Biochemist: The target is a flavin reductase like domain-containing protein from Rhodoblastus: MIDPKDYRDAMSALASPVHIIATDGKAGPAGLTVTALASVTDSPATLLVCVNRETASAPRFIDNGFFTVNSLAAQDRELSDIFAGRTDEHFEKKFTHGLWKRSVNGQPALLSALACFECKLTEVKDVGTHHIFFGEVLAVARPAAGPSLIYHHRAYGRVGD

The starting design is a 63-residue minibinder: MDEDHRDFVEVVREKAEKSPNSKKLFKLLDEQIEAYKRGDTEEKQRLLRKIVRILLKDSIAAN

Where do they meet?

Structural biologist: Binder helices 1 and 3 cover the target's hydrophobic Leu79, Leu99 and Leu111, along with Gln75, Glu78, His97, Lys101 and the Pro143 to Ala145 loop. Every residue we number above 63 is the target's; the rest are the binder's. All structures and outcomes here are computed, not measured.

Biochemist: The starting design is our first reference. Leu56 rests on Leu79. What would you expect from Leu56 to Ile?

Structural biologist: Expect weaker binding. The binder docks differently, with Ile56 against Phe95, Trp100, Lys101, Arg102 and Pro108. Branching near the backbone may fit the original spot poorly.

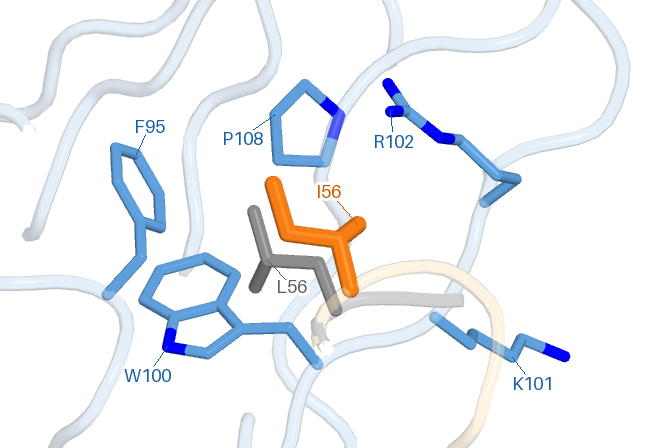
Leu56 to Ile near Trp100 and Lys101, with the old binder overlaid on the new pose, the old side chain gray, the new orange and target residues blue. Each close-up shows one of several predicted models, with close polar atoms joined by dashes; the text goes by what most predictions agree on, which may be fewer bonds.

Biochemist: Asn63 hydrogen-bonds to Glu89 and His97. Does the binder attach better after Asn63 to Lys?

Structural biologist: No, about as before, by prediction. Lys63 leans on His97 without either bond, and Leu56 picks up Glu78. Those terminal bonds seem dispensable.

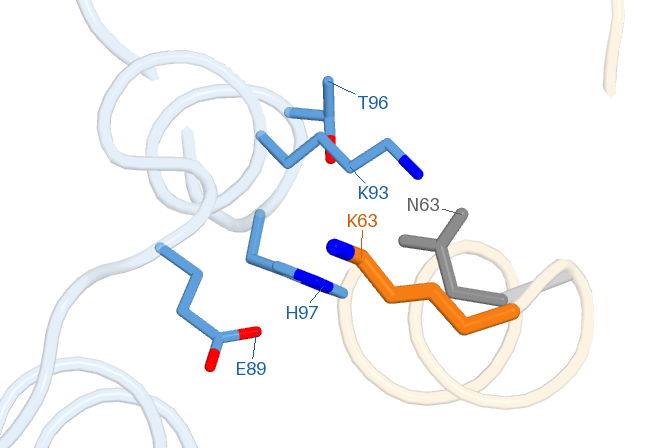
Asn63 to Lys, with Glu89 and His97.

Biochemist: Leu55 grazes Leu99. Predict the consequence of Leu55 to Phe, together with the hydrogen-bonding Asn63 to Pro.

Structural biologist: Probably far weaker engagement. No reliable pose emerges, so contacts cannot tell us whether the bulky ring or the rigid proline is responsible.

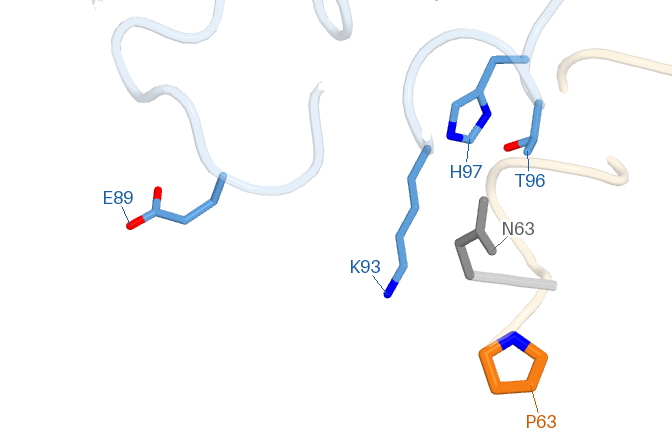
Asn63 to Pro, with Glu89 and His97.

Biochemist: Val12 touches Leu99, while Gln45 lies against Ala144 and bonds to Ala145's backbone. Up, down or flat: binding after Val12 to Ala and Gln45 to Asn?

Structural biologist: Up, in the prediction, making this the reference. Both shorter residues only skim the target, but Arg49 bonds to Ala145's backbone, Leu55 meets Leu99 and Leu56 meets Glu78. Trimming may let neighbours settle closer, though neither swap is isolated.

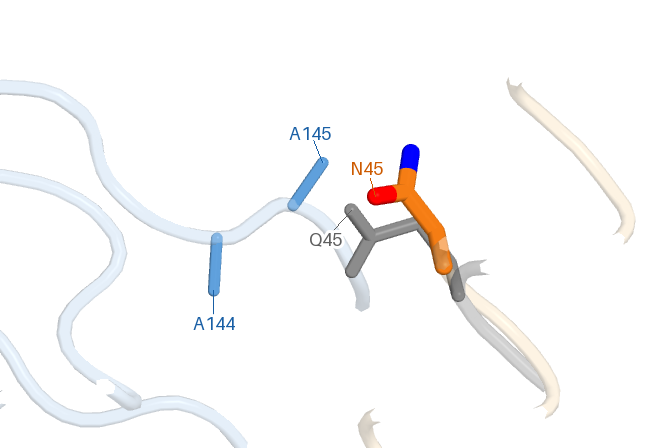
Gln45 to Asn, with Ala144 and Ala145.

Biochemist: Phe8 sits against Leu99. What would you expect from Phe8 to Leu?

Structural biologist: Expect weaker binding. Leu8 touches Leu111 instead, and helix 3 loses contacts with Ser112, Ala144 and Ala145. The ring may help position both helices.

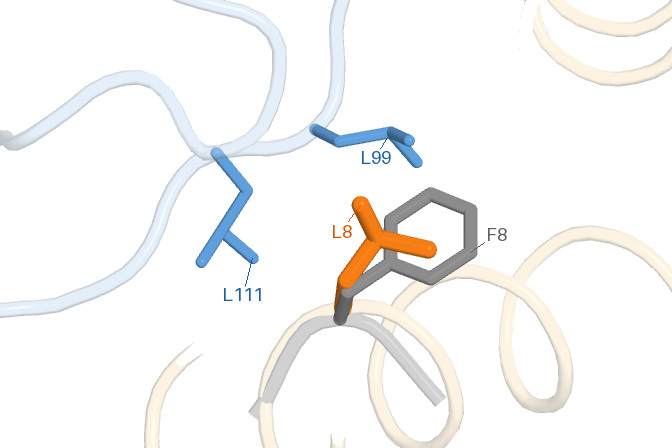
Phe8 to Leu, with Leu99 and Leu111.

Biochemist: Asp4 forms a salt bridge with Lys101 and touches Pro143. Does Asp4 to Leu improve attachment?

Structural biologist: Yes, it is predicted to attach better, and becomes the reference. Leu4 covers Ala141 and Pro143. Burying that nonpolar surface plausibly outweighs the salt bridge, especially as Asp7 also pairs with Lys101.

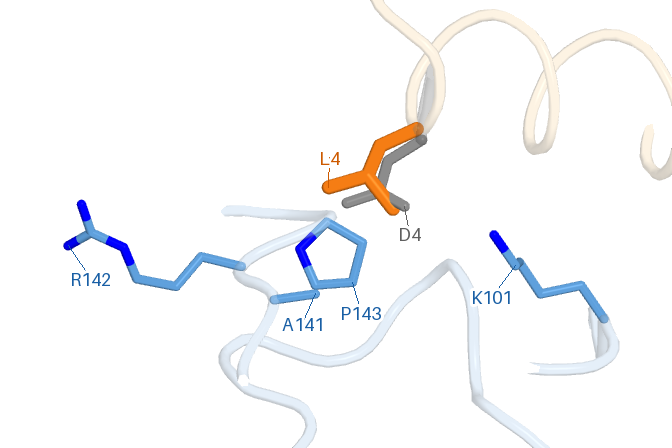
Asp4 to Leu, with Lys101, Ala141 and Pro143.

Biochemist: Phe8 contacts Leu99, which Ala12 just brushes. Predict the consequence of Phe8 to Leu with Ala12 to His.

Structural biologist: Probably much weaker engagement, with no dependable placement. Leu8 is unfavourable alone, and histidine may add crowding.

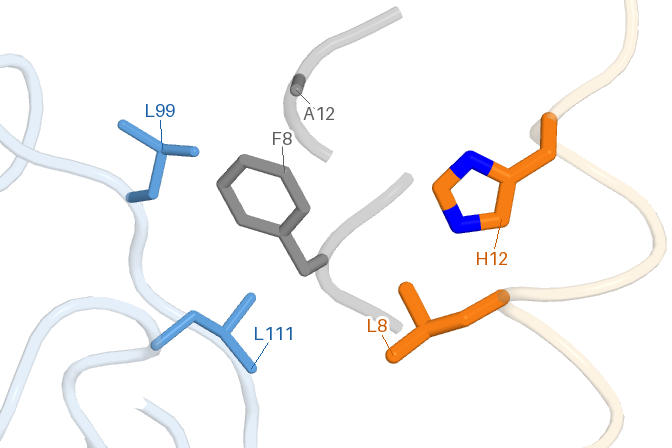
Phe8 to Leu and Ala12 to His, overlaid on the earlier pose by Leu99 and Leu111.

Biochemist: Arg49 lies on Gln75, and Ile60 on Glu78 and Ile82. Up, down or flat after Arg49 to Lys and Ile60 to Glu?

Structural biologist: Predicted binding is sharply down, and the docking is uncertain. Glu78 might repel the new glutamate, but either swap could contribute.

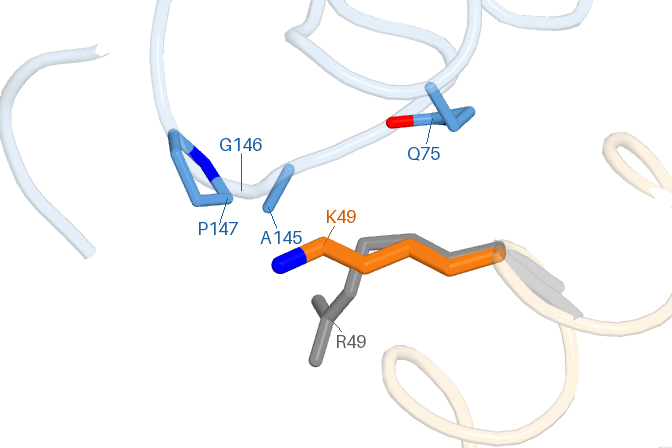
Arg49 to Lys, overlaid on the earlier pose by Gln75 and Ala145.

Biochemist: Leu48 touches Ala144, and Ser59 hydrogen-bonds to His97. What would you expect from Leu48 to Ile with Ser59 to His?

Structural biologist: Expect far weaker binding. Ile48 makes no consistent contact, His59 touches His97 without the bond, and Leu56 leaves Glu78. Helix 3 seems to loosen at several points.

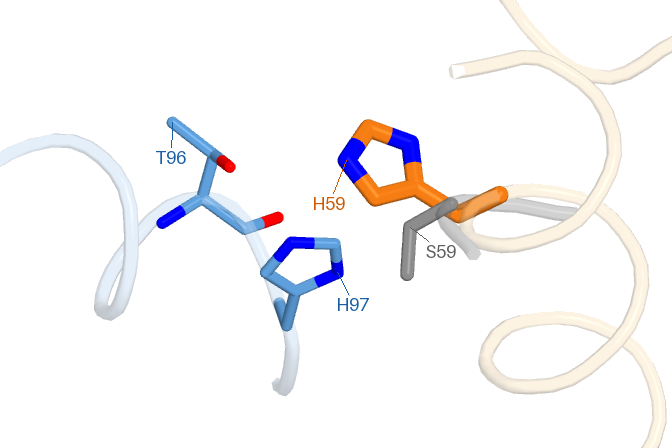
Ser59 to His, with Thr96 and His97.

Biochemist: Leu48 meets Ala144, while Leu56 spans Glu78 and Leu79. Is attachment better after Leu48 to Gln and Leu56 to Tyr?

Structural biologist: No, it is modelled as much poorer. Tyr56 hydrogen-bonds to Asp76 and touches Leu79 and Gly98, but Gln48 hardly reaches the target and Ile60 loses Ile82. The new bond apparently cannot repay the lost hydrophobic packing.

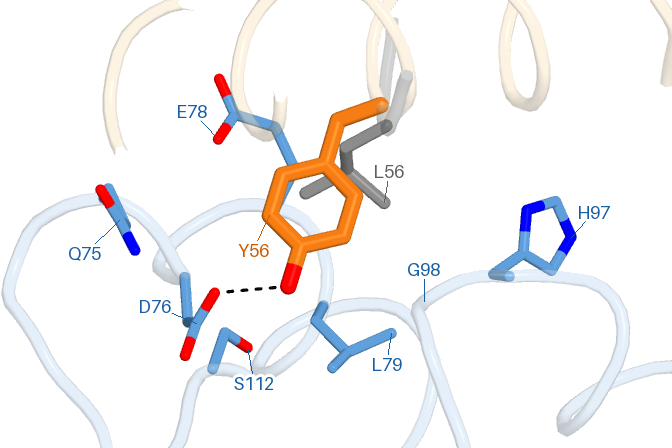
Leu56 to Tyr, with Asp76, Glu78, Leu79 and Gly98.

Biochemist: Ala12 skims Leu99, and Val52 contacts Gln75 and Ser112. Predict the consequence of Ala12 to Met with Val52 to Gln.

Structural biologist: Probably far weaker engagement, without a trustworthy pose. Both swaps add bulk where room may be scarce.

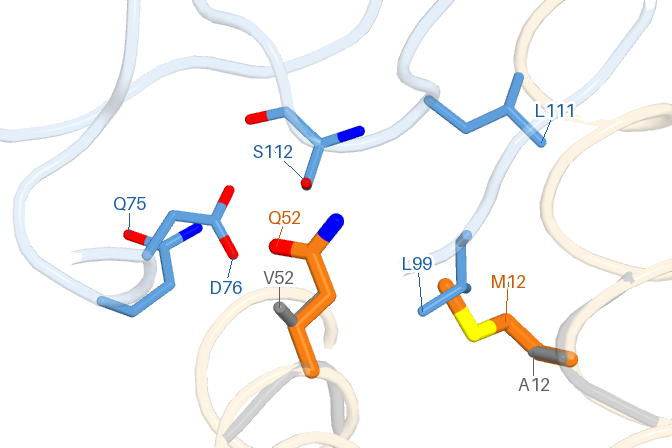
Ala12 to Met and Val52 to Gln, overlaid on the earlier pose by Gln75, Leu99 and Ser112.

Biochemist: Back to Leu48, on Ala144. Up, down or flat after Leu48 to Arg?

Structural biologist: Down, as modelled. Arg48 bonds to the backbones of Leu111 and Pro143, but Leu4 loses Ala141 and Val52 loses Gln75. Accommodating the long, charged side chain may disturb nearby packing.

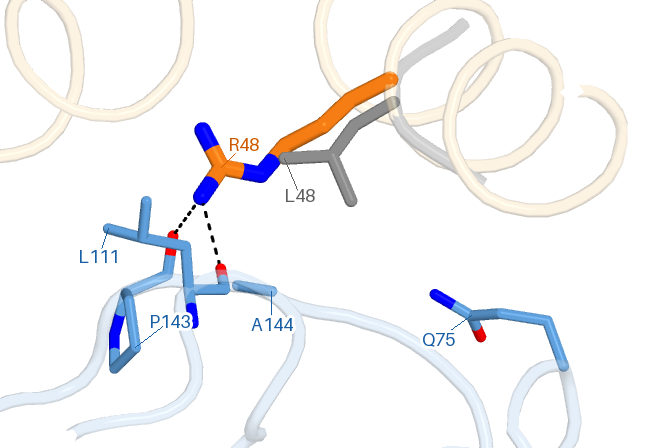
Leu48 to Arg, with Leu111, Pro143 and Ala144.

Biochemist: Arg49 and Val52 both touch Gln75, and Val52 also meets Ser112. What would you expect from Arg49 to Gln with Val52 to Ala?

Structural biologist: Expect stronger binding; this variant becomes the reference. Gln49 keeps Gln75 and hydrogen-bonds to the backbones of Ser112 and Ala145. Ala52 makes little contact, but Asn45 gains Ala145, Leu48 gains Ser112, and Arg53 forms a salt bridge with Glu78. An amide can donate and accept hydrogen bonds, which suits loop backbone, and alanine may make room, though their shares are unknown.

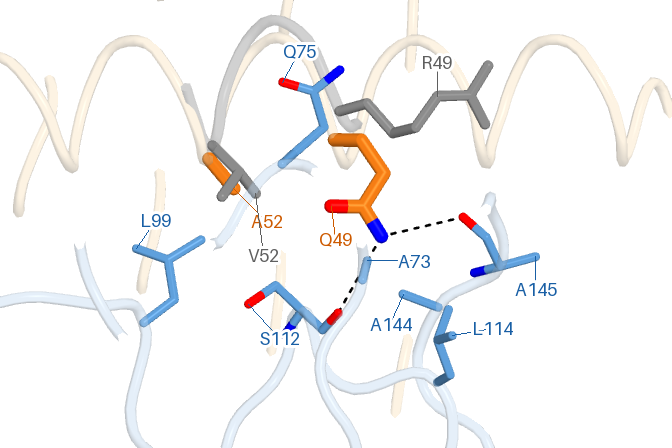
Arg49 to Gln and Val52 to Ala, with Gln75, Ser112 and Ala145.

Biochemist: Lys15 bonds to Thr96's backbone and lies along Leu99. Does Lys15 to Arg attach better?

Structural biologist: No, predicted attachment is about as before, so Lys15 stays. Arginine keeps both contacts and adds a bond to Gly98's backbone. Either long, basic side chain seems to serve.

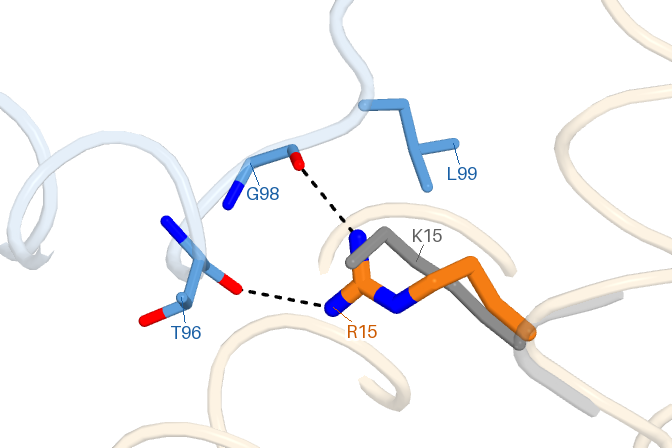
Lys15 to Arg, with Thr96, Gly98 and Leu99.

Biochemist: Val11 spans Leu99 and Leu111, and Leu48 spans Ser112 and Ala144. Predict the consequence of Val11 to Pro with Leu48 to Ile.

Structural biologist: Probably much weaker engagement. Pro11 retains only Leu111, Ile48 merely brushes Pro143 and Ala144, and Leu4 loses Pro143. Proline may distort helix 1, while isoleucine's shape again seems to miss the loop.

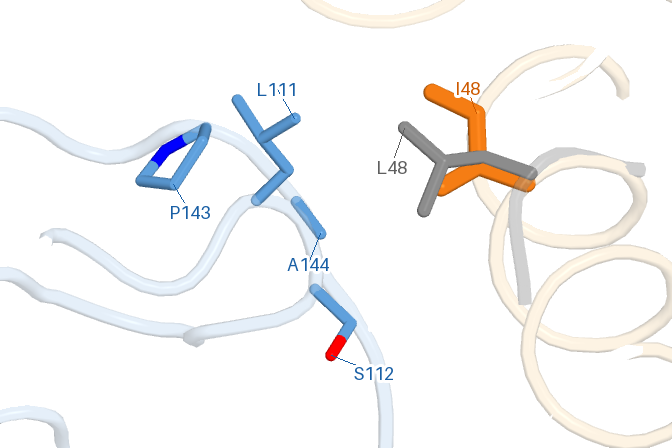
Leu48 to Ile, with Ser112, Pro143 and Ala144.

Biochemist: Asp7 pairs with Lys101, and Phe8 rests on Leu99. Up, down or flat after Asp7 to Val and Phe8 to Leu?

Structural biologist: Steeply down in the prediction, with no settled pose. Removing Lys101's remaining salt bridge may compound the loss of the ring.

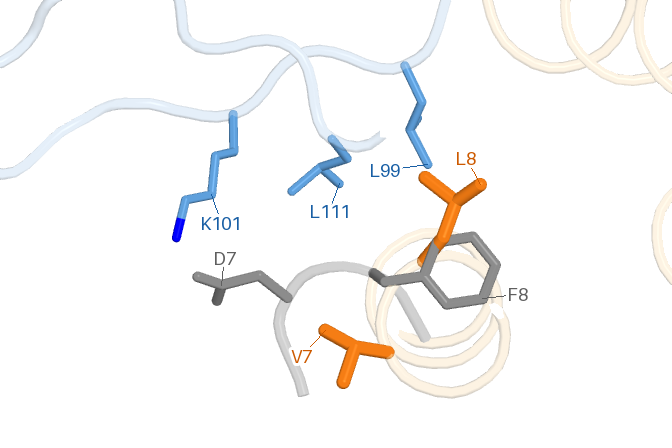
Asp7 to Val and Phe8 to Leu, with Leu99, Lys101 and Leu111.

Biochemist: Arg53 pairs with Glu78, and Ile60 covers Glu78 and Ile82. Is attachment better after Arg53 to Lys and Ile60 to Glu?

Structural biologist: No, it is predicted to attach less well. Lys53 hydrogen-bonds to Gln75 instead, and Glu60 touches only Ile82. Losing both contacts with Glu78 is the likely cost.

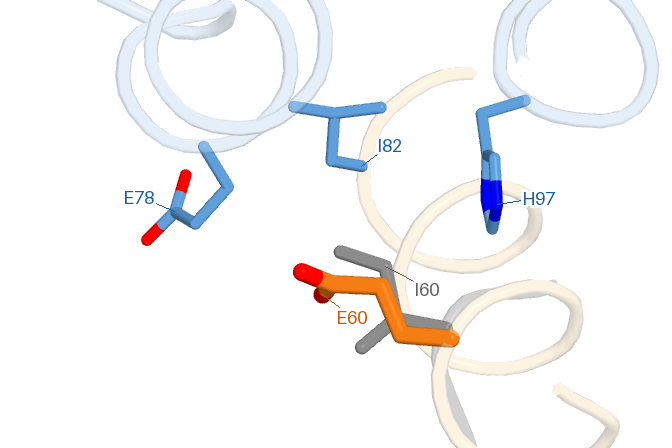
Ile60 to Glu, with Glu78 and Ile82.

Biochemist: Leu48 still sits on Ser112 and Ala144. What would you expect from Leu48 to Ala?

Structural biologist: Expect far weaker binding. Ala48 holds no lasting contact, and Gln49 loses its bond to Ser112. Leucine appears both to fill space and to steady its neighbour.

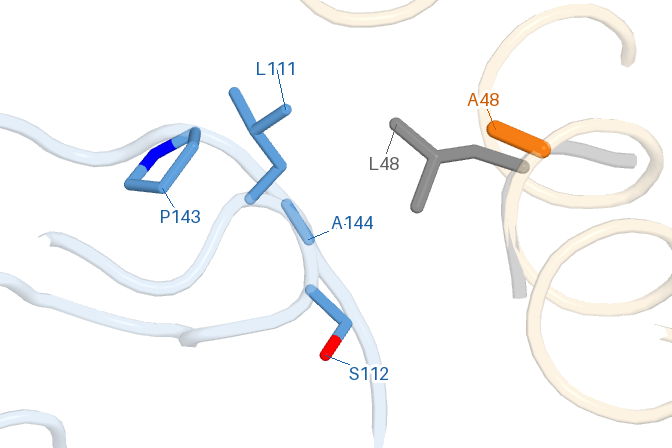
Leu48 to Ala, with Ser112 and Ala144.

Biochemist: Lys15 contacts Thr96 and Leu99, and Arg53 bridges to Glu78. Predict the consequence of Lys15 to Val with Arg53 to Met.

Structural biologist: Probably much weaker engagement, with no convincing placement. Neither side chain can make its predecessor's polar bond, which may be why.

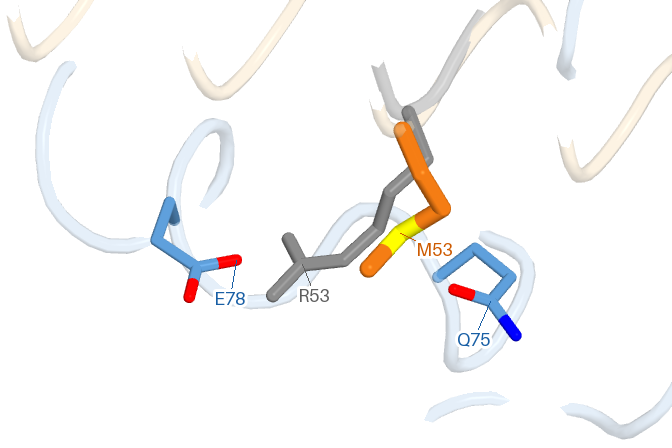
Arg53 to Met, overlaid on the earlier pose by Gln75 and Glu78.

Biochemist: Which design comes out best?

Structural biologist: The one carrying Asp4 to Leu, Val12 to Ala, Gln45 to Asn, Arg49 to Gln and Val52 to Ala. Its interface is confidently modelled, and its predicted binding is far better than the starting design's: MDELHRDFVEVAREKAEKSPNSKKLFKLLDEQIEAYKRGDTEEKNRLLQKIARILLKDSIAAN

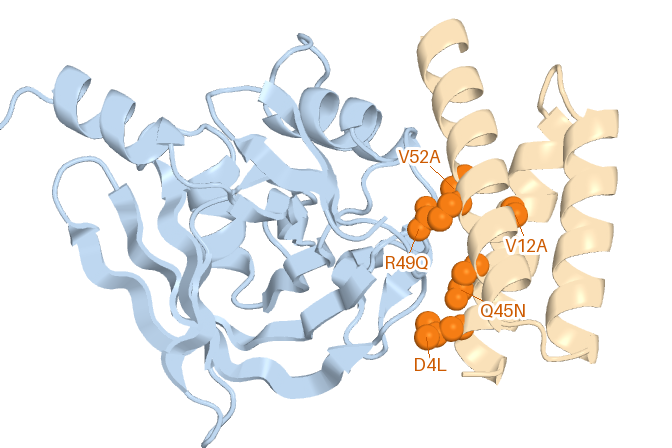
The final complex, with the target pale blue, the binder pale orange and the changed side chains as orange spheres.

Biochemist: So what does this target want from a binder?

Structural biologist: On helix 1, the predictions favor hydrophobic Leu4 against Ala141 and Pro143, acidic Asp7 beside Lys101, aromatic Phe8 and compact Val11 on Leu99, and lysine or arginine at 15 reaching Thr96's backbone.

On helix 3, they favor leucines at 48 and 56, facing Ala144 and Leu79, and Gln49's amide bonding to loop backbone. Basic Arg53 by Glu78, small, polar Ser59 by His97, hydrophobic Ile60 on Ile82 and shorter residues at 12, 45 and 52 also look preferable, though that evidence comes from paired swaps.

They disfavor replacing Phe8, Leu48 or Leu56, even with similar hydrophobic residues, and, less certainly, bulk at 12 or 52, proline at 11 and glutamate at 60. They do not reward hydrogen bonds gained at the expense of packing.